A leucine on a loop of the target, the tail terminator from Amigovirus, is the landmark of this site: both interface helices of the starting 70-residue minibinder lean on it. A tyrosine follows it in the loop, and strands bearing valines and charged side chains run alongside.

Target sequence: MSAYTAAKEVYEHIKAGVPNADIFDESVPDDNEMPLIPGTATIKPHATISFGGLVKGPKKNDGIAGAKLNGREMDIVVRAVANNPNDCRNLLDRIDKLLLGFEPTNCGEVDSALYGSTGQVSGLGKPSRFAGVNVYTTTVNSDVFVP

Starting binder: SRDSPDAIIEEIRDEVGTLKQIFDFLRDRFGDSGAQRRYKQAVLDYAAESGSANLDRAIEKVREAMRADQ

Computed backbone of the complex, before any changes:
Amino acid sequence: MSAYTAAKEVYEHIKAGVPNADIFDESVPDDNEMPLIPGTATIKPHATISFGGLVKGPKKNDGIAGAKLNGREMDIVVRAVANNPNDCRNLLDRIDKLLLGFEPTNCGEVDSALYGSTGQVSGLGKPSRFAGVNVYTTTVNSDVFVP
Amino acid sequence: SRDSPDAIIEEIRDEVGTLKQIFDFLRDRFGDSGAQRRYKQAVLDYAAESGSANLDRAIEKVREAMRADQ
């Protein structure tokens, strides 16, 4: 099991849980590629799910050597965009409910790391939009190191 | 000095490997303070602008915020 497999499970879990929003894996749509509500110039709610982080275990070690070596942590960054602040907050809230306590295969439960606020974002030649970000974390077990 | 931005950033680079671990470090080092909130916000602002979880970029945003406090 690897971190990219866990990332795929998280991405698919979010995508399945918010079918009325466009969910992107790492890609942030350019201003020219912004999803629109069909037949309108209104920006459709959408989110980018980004994954990062590292191969070290939890920051606070319990003092026992080896605990760091048995697990890895992965950040999950959720960046949501909508044409108004309520829709942006609602998308962030729906994704939050999908993620908190979700347990990808061979991972710990996803937990929050830091909640951001929403803010207005200007695009080149595009209507104003609102974006917000939440950061989550999980541990990803390595099956390569099982004795 | 242990309190200079560059020295603190070296500690962060040595100890953390996720954005979450940056947040934990900032809480442990700066406590419930305006500095902690400003430095966490720098990471959030980076994530909001980029949509990225890139650790090295996030750490540099913290360094920039610390230097702006100088």
């Amino acid at each position: 099991m690897s971190a990219y497999t866990a990332a795929k499970e998280v991405y698919e879990h979010i995508k399945a849980g918010v079918p009325n929003a466009d969910i992107f894996d790492e890609s942030v749509p350019d201003d020219n590629e912004m999803p629109l509500i069909p037949g309108t110039a209104t920006i459709k709610p959408h989110a980018t799910i980004s994954f990062g982080g590292l191969v070290k275990g939890p920051k606070k070690n319990d003092g026992i050597a080896g605990a760091k070596l048995n697990g890895r942590e992965m950040d999950i960054v959720v960046r949501a965009v909508a044409n108004n602040p309520n829709d942006c907050r609602n998308l962030l809230d729906r994704i939050d409910k999908l993620l908190l306590g979700f347990e990808p295969t061979n991972c710990g439960e996803v937990d929050s790391a830091l909640y951001g606020s929403t803010g207005q974002v200007s695009g080149l030649g595009k209507p104003s939009r609102f974006a917000g970000v939440n950061v989550y974390t999980t541990t990803v077990n390595s099956d390569v190191f099982v004795p | 000095s242990r309190d200079s931005p560059d020295a603190i950033i070296e500690e962060i680079r040595d100890e953390v490997g996720t954005l979450k671990q940056i947040f934990d470090f900032l809480r442990d080092r700066f406590g419930d303070s305006g500095a902690q909130r400003r430095y966490k916000q720098a990471v959030l602002d980076y994530a909001a602008e980029s949509g990225s979880a890139n650790l090295d970029r996030a750490i540099e945003k913290v360094r920039e915020a610390m230097r702006a406090d100088q």

All structures and outcomes here are computed, with each mutation judged by how a prediction rates the interface and nothing measured.

That leucine is target L114, touched by binder F23 from helix 2 and by K40 and L44 from helix 3. At the start of helix 2, the backbone of binder L19 and K20 hydrogen bonds to target D75, while in helix 3 the backbone of A48 bonds to target R79. Each trial mutates the best design so far, called the parent.

## Trial 1: D28S

Binder D28, in helix 2, has no lasting contact with the target. With serine there, the design ranks lower and the parent stays. S28 makes no stable contact either, so the contacts do not explain the drop.

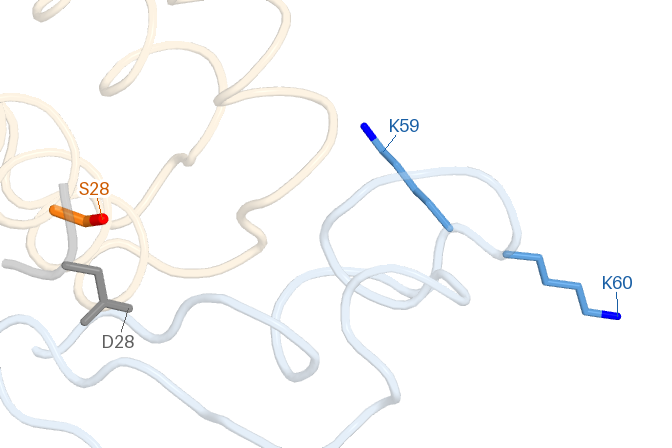
D28S near target K59 and K60, with the old side chain in gray, the new one in orange and target residues in blue. Dashes in these pictures mark polar contacts in a single prediction; the discussion ignores those that don't recur across predictions.

## Trial 2: T18S/R27H

Binder T18, in the loop before helix 2, rests against target E73 and D75, while R27, within the helix, has no consistent partner. The double mutant ranks higher and becomes the parent.

The binder repositions. S18 only grazes target G53, V55 and D75, and H27 lies against target Y115. Binder D24 gains a hydrogen bond to that tyrosine, and K20 forms a salt bridge with target E73 as Q21 loses its bond there. Engaging Y115 and pairing the charges plausibly help, but neither mutation can be credited alone.

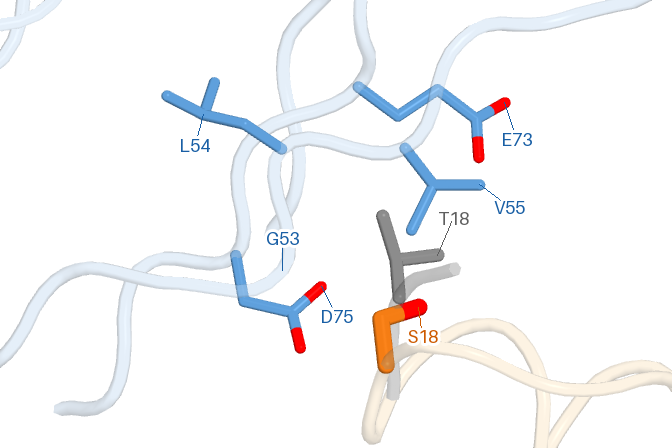
T18S with target G53, L54, V55, E73 and D75.

## Trial 3: S33P

Binder S33 sits in the loop between helices 2 and 3, clear of the target. Proline ranks far lower and is dropped. It also stays clear, yet binder K20 loses its salt bridge to target E73, and K40 its hydrogen bond to the backbone of target L114. Proline restricts the backbone, so it may alter how the loop presents the two helices.

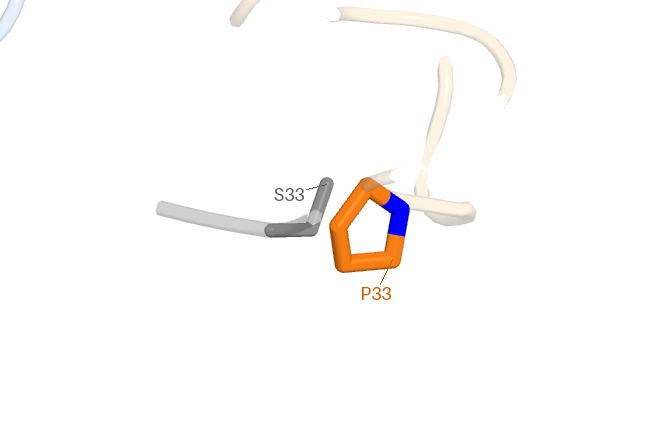
S33P, with no target residue close enough to draw.

## Trial 4: D24V

In helix 2, binder D24 touches target Y115 and hydrogen bonds to it. The valine variant ranks lower than the parent. V24 holds no contact, the binder moves, and H27 also comes off the tyrosine. Valine's side chain cannot hydrogen bond, which probably loosens this edge of the interface.

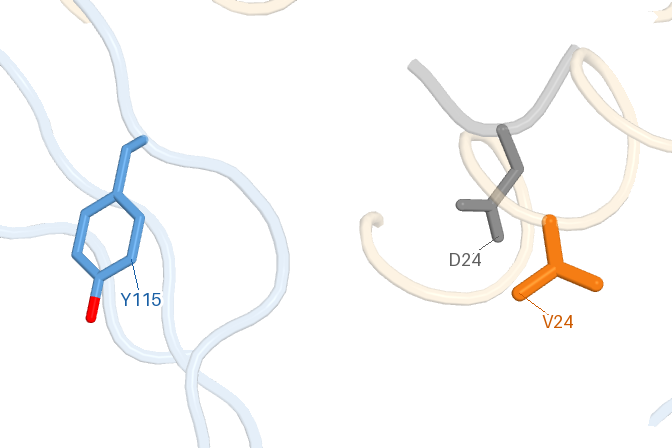
D24V beside target Y115.

## Trial 5: L44Y

Binder L44, in helix 3, nestles against target L114 and V133. Tyrosine puts the design far lower in the ranking.

Y44 keeps both partners, adds target G116 and hydrogen bonds to the backbone of target S117 and V133. However, the binder shifts, losing the D24 hydrogen bond and the H27 contact with target Y115. The ring appears to be accommodated at the expense of helix 2.

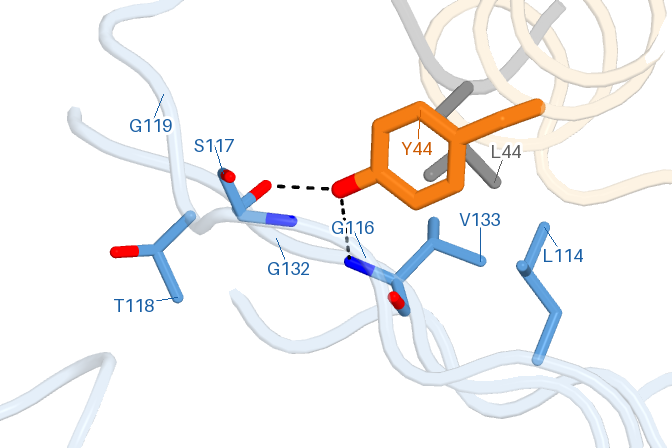
Close-up of L44Y among target L114, G116, S117, V133 and their neighbors.

## Trial 6: A47M

One turn along helix 3, binder A47 touches target V133. Methionine ranks higher, and this design takes over as the parent. M47 keeps the V133 contact, and its backbone now hydrogen bonds to target R79. A longer, flexible nonpolar side chain likely covers the valine surface better and may settle the helix against the arginine.

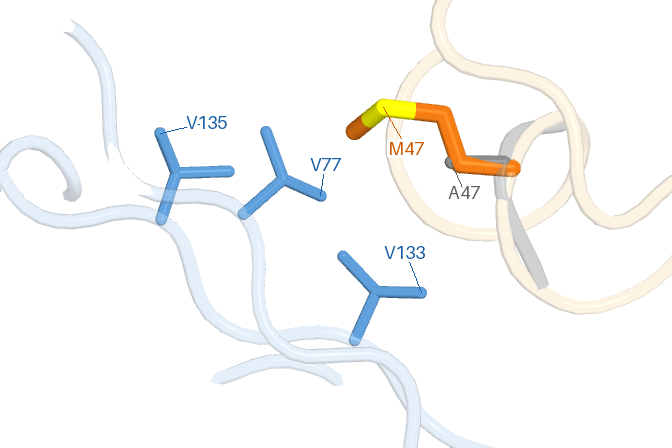
A47M with target V77, V133 and V135.

## Trial 7: F23M

From helix 2, binder F23 presses against target A113, L114 and V135. The methionine variant ranks about level with the parent, which is retained. M23 keeps A113 and L114 but lets go of V135, suggesting that nonpolar bulk matters more here than an aromatic ring.

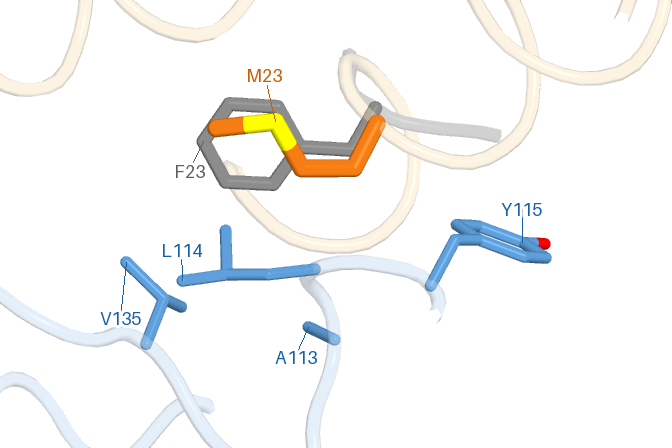
F23M with target A113, L114, Y115 and V135.

## Trial 8: L44E

This mutation replaces binder L44, the partner of target L114 and V133, with glutamate. The design ranks far lower. E44 reaches only L114, and both the K20 salt bridge to target E73 and the M47 backbone bond to target R79 disappear. A carboxylate is probably costly to bury among nonpolar side chains.

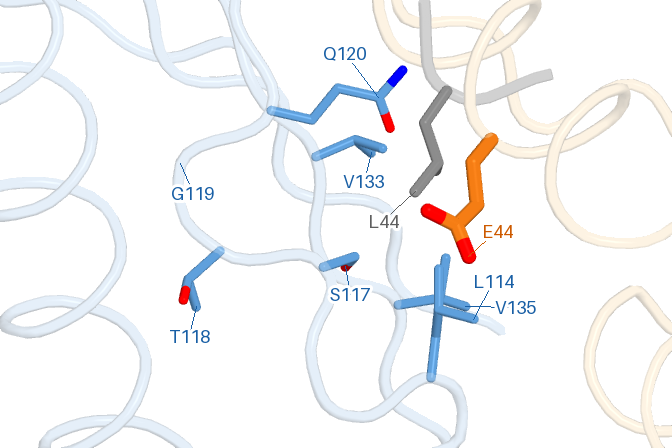
L44E near target L114, S117, Q120, V133 and V135.

## Trial 9: L44D

Aspartate now stands in for binder L44 against target L114 and V133. It ranks far below the parent. D44 merely brushes target S117, and binder F23 and K40 both lose their packing against target L114. Short and charged, aspartate seems unable to hold this hydrophobic cluster together.

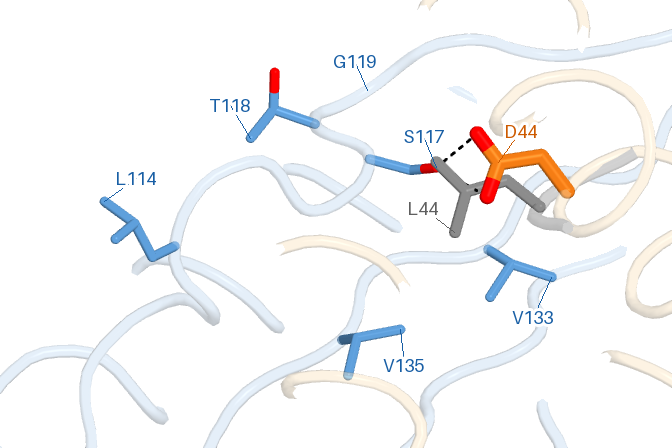
L44D near target L114, S117, V133 and V135.

## Trial 10: A48L

Binder A48, in helix 3, fits against target A131 and G132, with its backbone bonded to target R79. With leucine, the design ranks far lower.

L48 keeps those contacts and adds target V133, but the binder is displaced. M47 loses its bond to target R79, and E49 leaves target L124. The helix passes close to the strand here, so the extra bulk probably disturbs its seating.

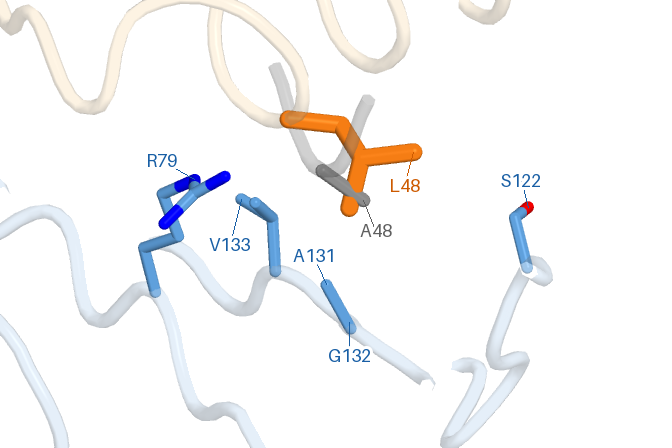
A48L with target R79, S122, A131, G132 and V133.

## Trial 11: L44M

Methionine is a nonpolar substitute of similar size for binder L44, which spans target L114 and V133. The result ranks lower, and leucine stays. M44 touches L114 but not V133, with no other contact changes of note. Leucine's branched tip may simply fit the space better.

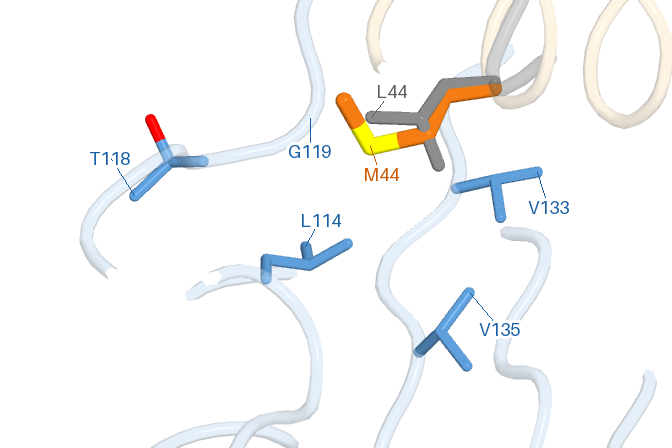
L44M near target L114, V133 and V135.

## Trial 12: L44F

Phenylalanine brings a nonpolar ring to the place where binder L44 meets target L114 and V133. This variant ranks far lower. F44 keeps both partners, but the binder resettles without the K20 salt bridge to target E73 or the M47 bond to target R79. As with tyrosine, the ring looks too bulky for the parent's arrangement.

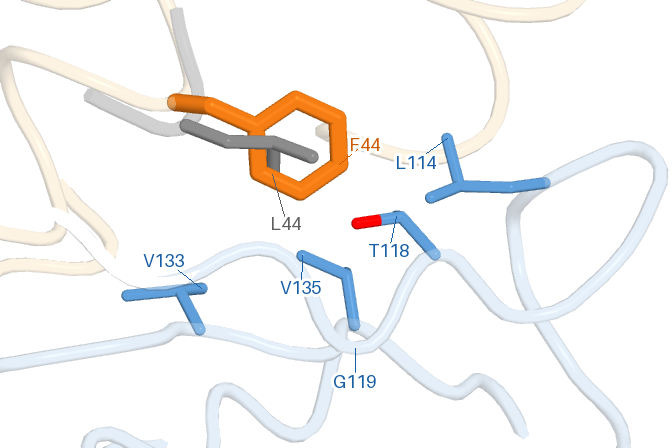
L44F near target L114, V133 and V135.

## Trial 13: Q21F

Binder Q21, early in helix 2, makes only glancing contact with target V55, K56 and E73. Phenylalanine sends the design far lower. F21 finds no stable partner, and distant binder A48 loses touch with target G132. A nonpolar ring may suit these charged surroundings poorly, though the contacts hardly account for so large a drop.

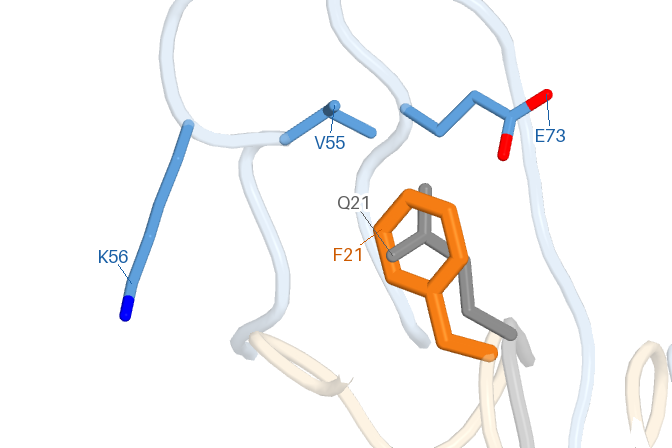
Q21F with target V55, K56 and E73.

## Trial 14: E49L

In helix 3, binder E49 lies against target L124. Leucine leaves the ranking essentially unchanged and is not carried forward. L49 makes the same contact, so this position seems to need neither the charge nor a fully nonpolar side chain.

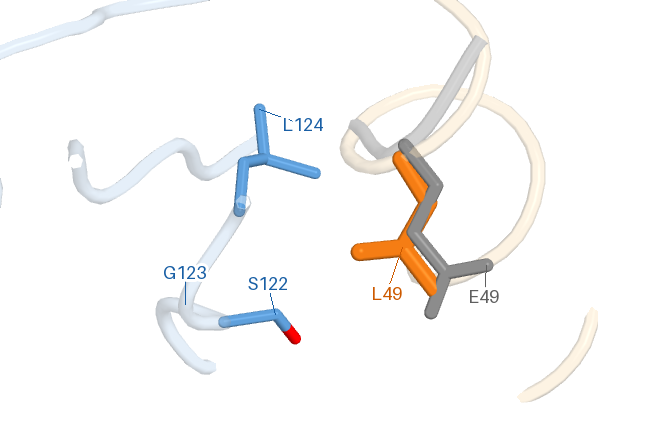
E49L with target S122, G123 and L124.

## Trial 15: L44V/A48I

Two helix 3 residues change together: binder L44, which touches target L114 and V133, and A48, which meets target R79, A131 and G132. The pair ranks lower than the parent.

V44 reaches only L114, while I48 adds target S122 and V133 to the alanine's contacts. The binder shifts, and K20 loses its salt bridge to target E73. The drop is milder than with A48L alone, so shrinking one residue may partly offset enlarging the other, but the two effects cannot be separated.

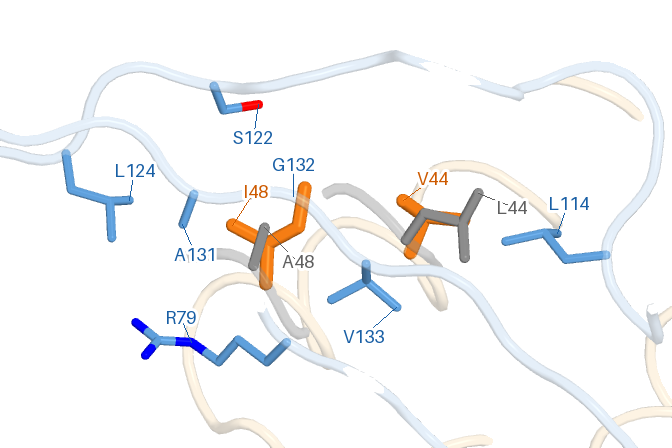
L44V/A48I with target R79, L114, S122, L124, A131, G132 and V133.

## Trial 16: M47Q

Binder M47 covers target V133 and bonds through its backbone to target R79. Glutamine, of similar length, ranks far lower. Q47 touches target V77 and V133, but the R79 bond is gone, as is the salt bridge from binder K20 to target E73. A polar amide is probably a poor match for the valines, so length alone does not seem to explain methionine's advantage.

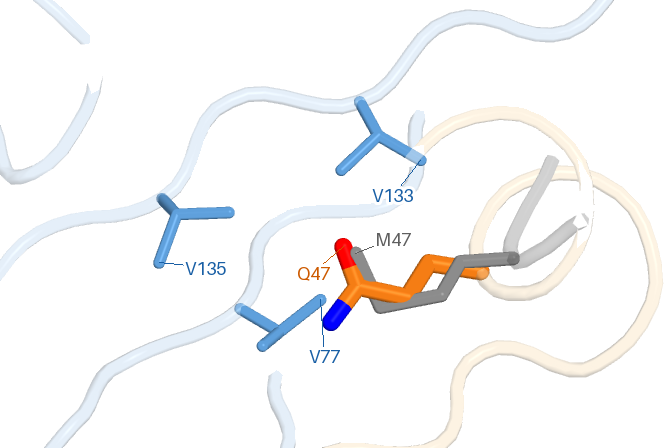
M47Q with target V77, V133 and V135.

## Trial 17: D24T

Binder D24 touches and hydrogen bonds to target Y115, and also lies near the like charge of target E73. Threonine ranks about the same, so aspartate remains.

T24 preserves both interactions with the tyrosine, and removing the charge brings no evident gain. Threonine is shaped like valine, which ranked lower in an earlier parent, so the hydrogen bond looks like the important feature.

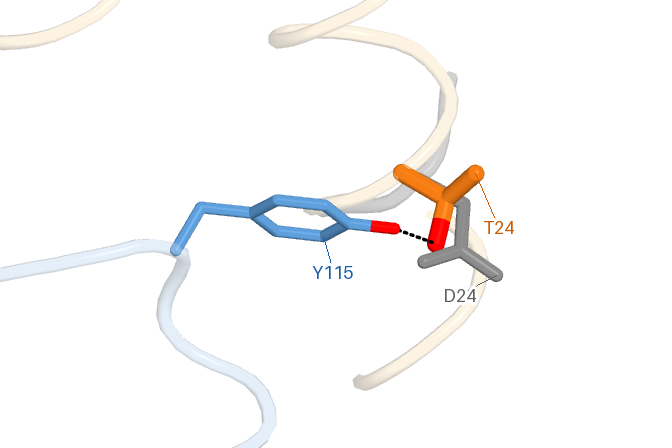
D24T beside target Y115.

## Trial 18: H27V

Binder H27 rests against target Y115. With valine in its place, the design ranks far lower. V27 has no lasting contact, and binder K20 loses its salt bridge to target E73. Valine is probably too short to reach the tyrosine, whereas histidine offers it a flat ring.

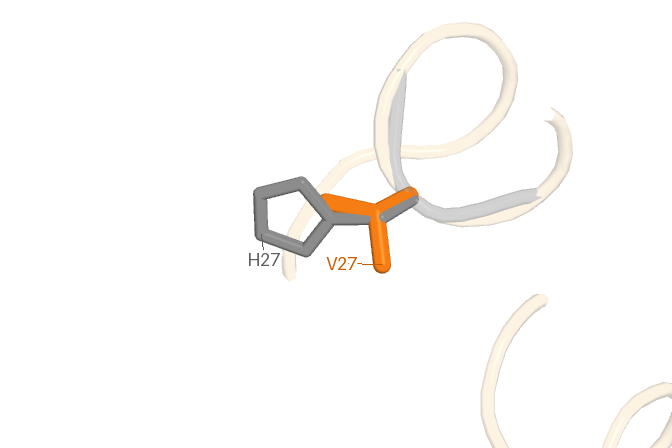
H27V, with the old binder laid onto the new pose and no target residue close enough to draw.

## Trial 19: K40Q

Binder K40, in helix 3, lies along target L114 and hydrogen bonds to target S117 and to the backbone of L114 and Y115. The glutamine variant ranks higher and replaces the parent.

Q40 keeps only the L114 packing and the bond to the Y115 backbone. A neutral amide may be easier than a charge to tuck against this loop, though the contacts alone do not explain the gain.

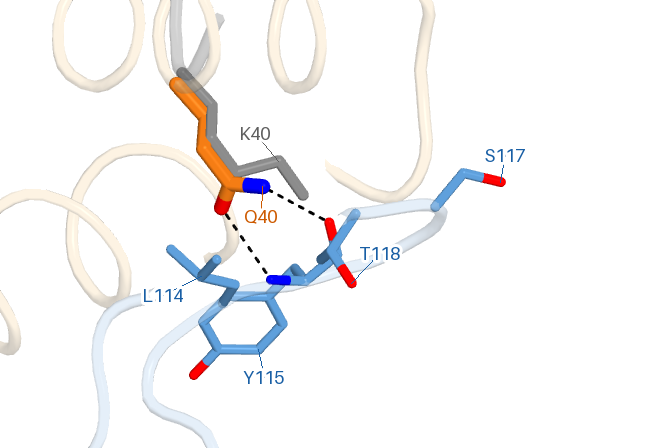
K40Q with target L114, Y115, S117 and T118.

## What the target wants

The best design overall carries T18S/R27H/K40Q/A47M. It ranks far higher than the start, and its interface is predicted with confidence.

Final binder: SRDSPDAIIEEIRDEVGSLKQIFDFLHDRFGDSGAQRRYQQAVLDYMAESGSANLDRAIEKVREAMRADQ

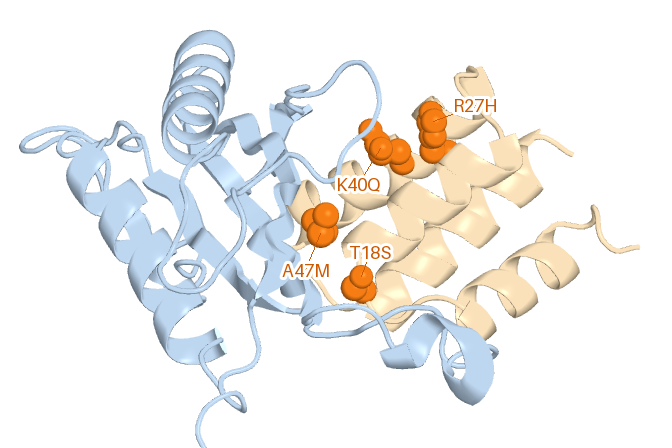
The whole final complex, with the target in pale blue, the binder in pale orange and side chains that differ from the start as orange spheres.

The predictions favor a closely fitted nonpolar core over target L114, V133 and V135. Binder position 44 prefers leucine to every replacement tried, especially rings and acids. Position 47 favors methionine over alanine or glutamine, position 48 does best as a small alanine, and position 23 accepts phenylalanine or methionine.

Around target Y115, they favor a hydrogen-bonding aspartate or threonine at binder position 24, histidine at 27, and glutamine over lysine at 40 to meet the loop's backbone. The best model also has backbone hydrogen bonds from binder L19 and K20 to target D75 and from M47 and A48 to target R79. The salt bridge between binder K20 and target E73 vanishes in many lower-ranking variants, although K20 itself is never mutated.

Away from the core, binder position 49 takes glutamate or leucine, but the predictions argue against phenylalanine at 21, serine at 28 and proline at 33. They also warn against bulk that adds local contacts while unseating the rest of the binder.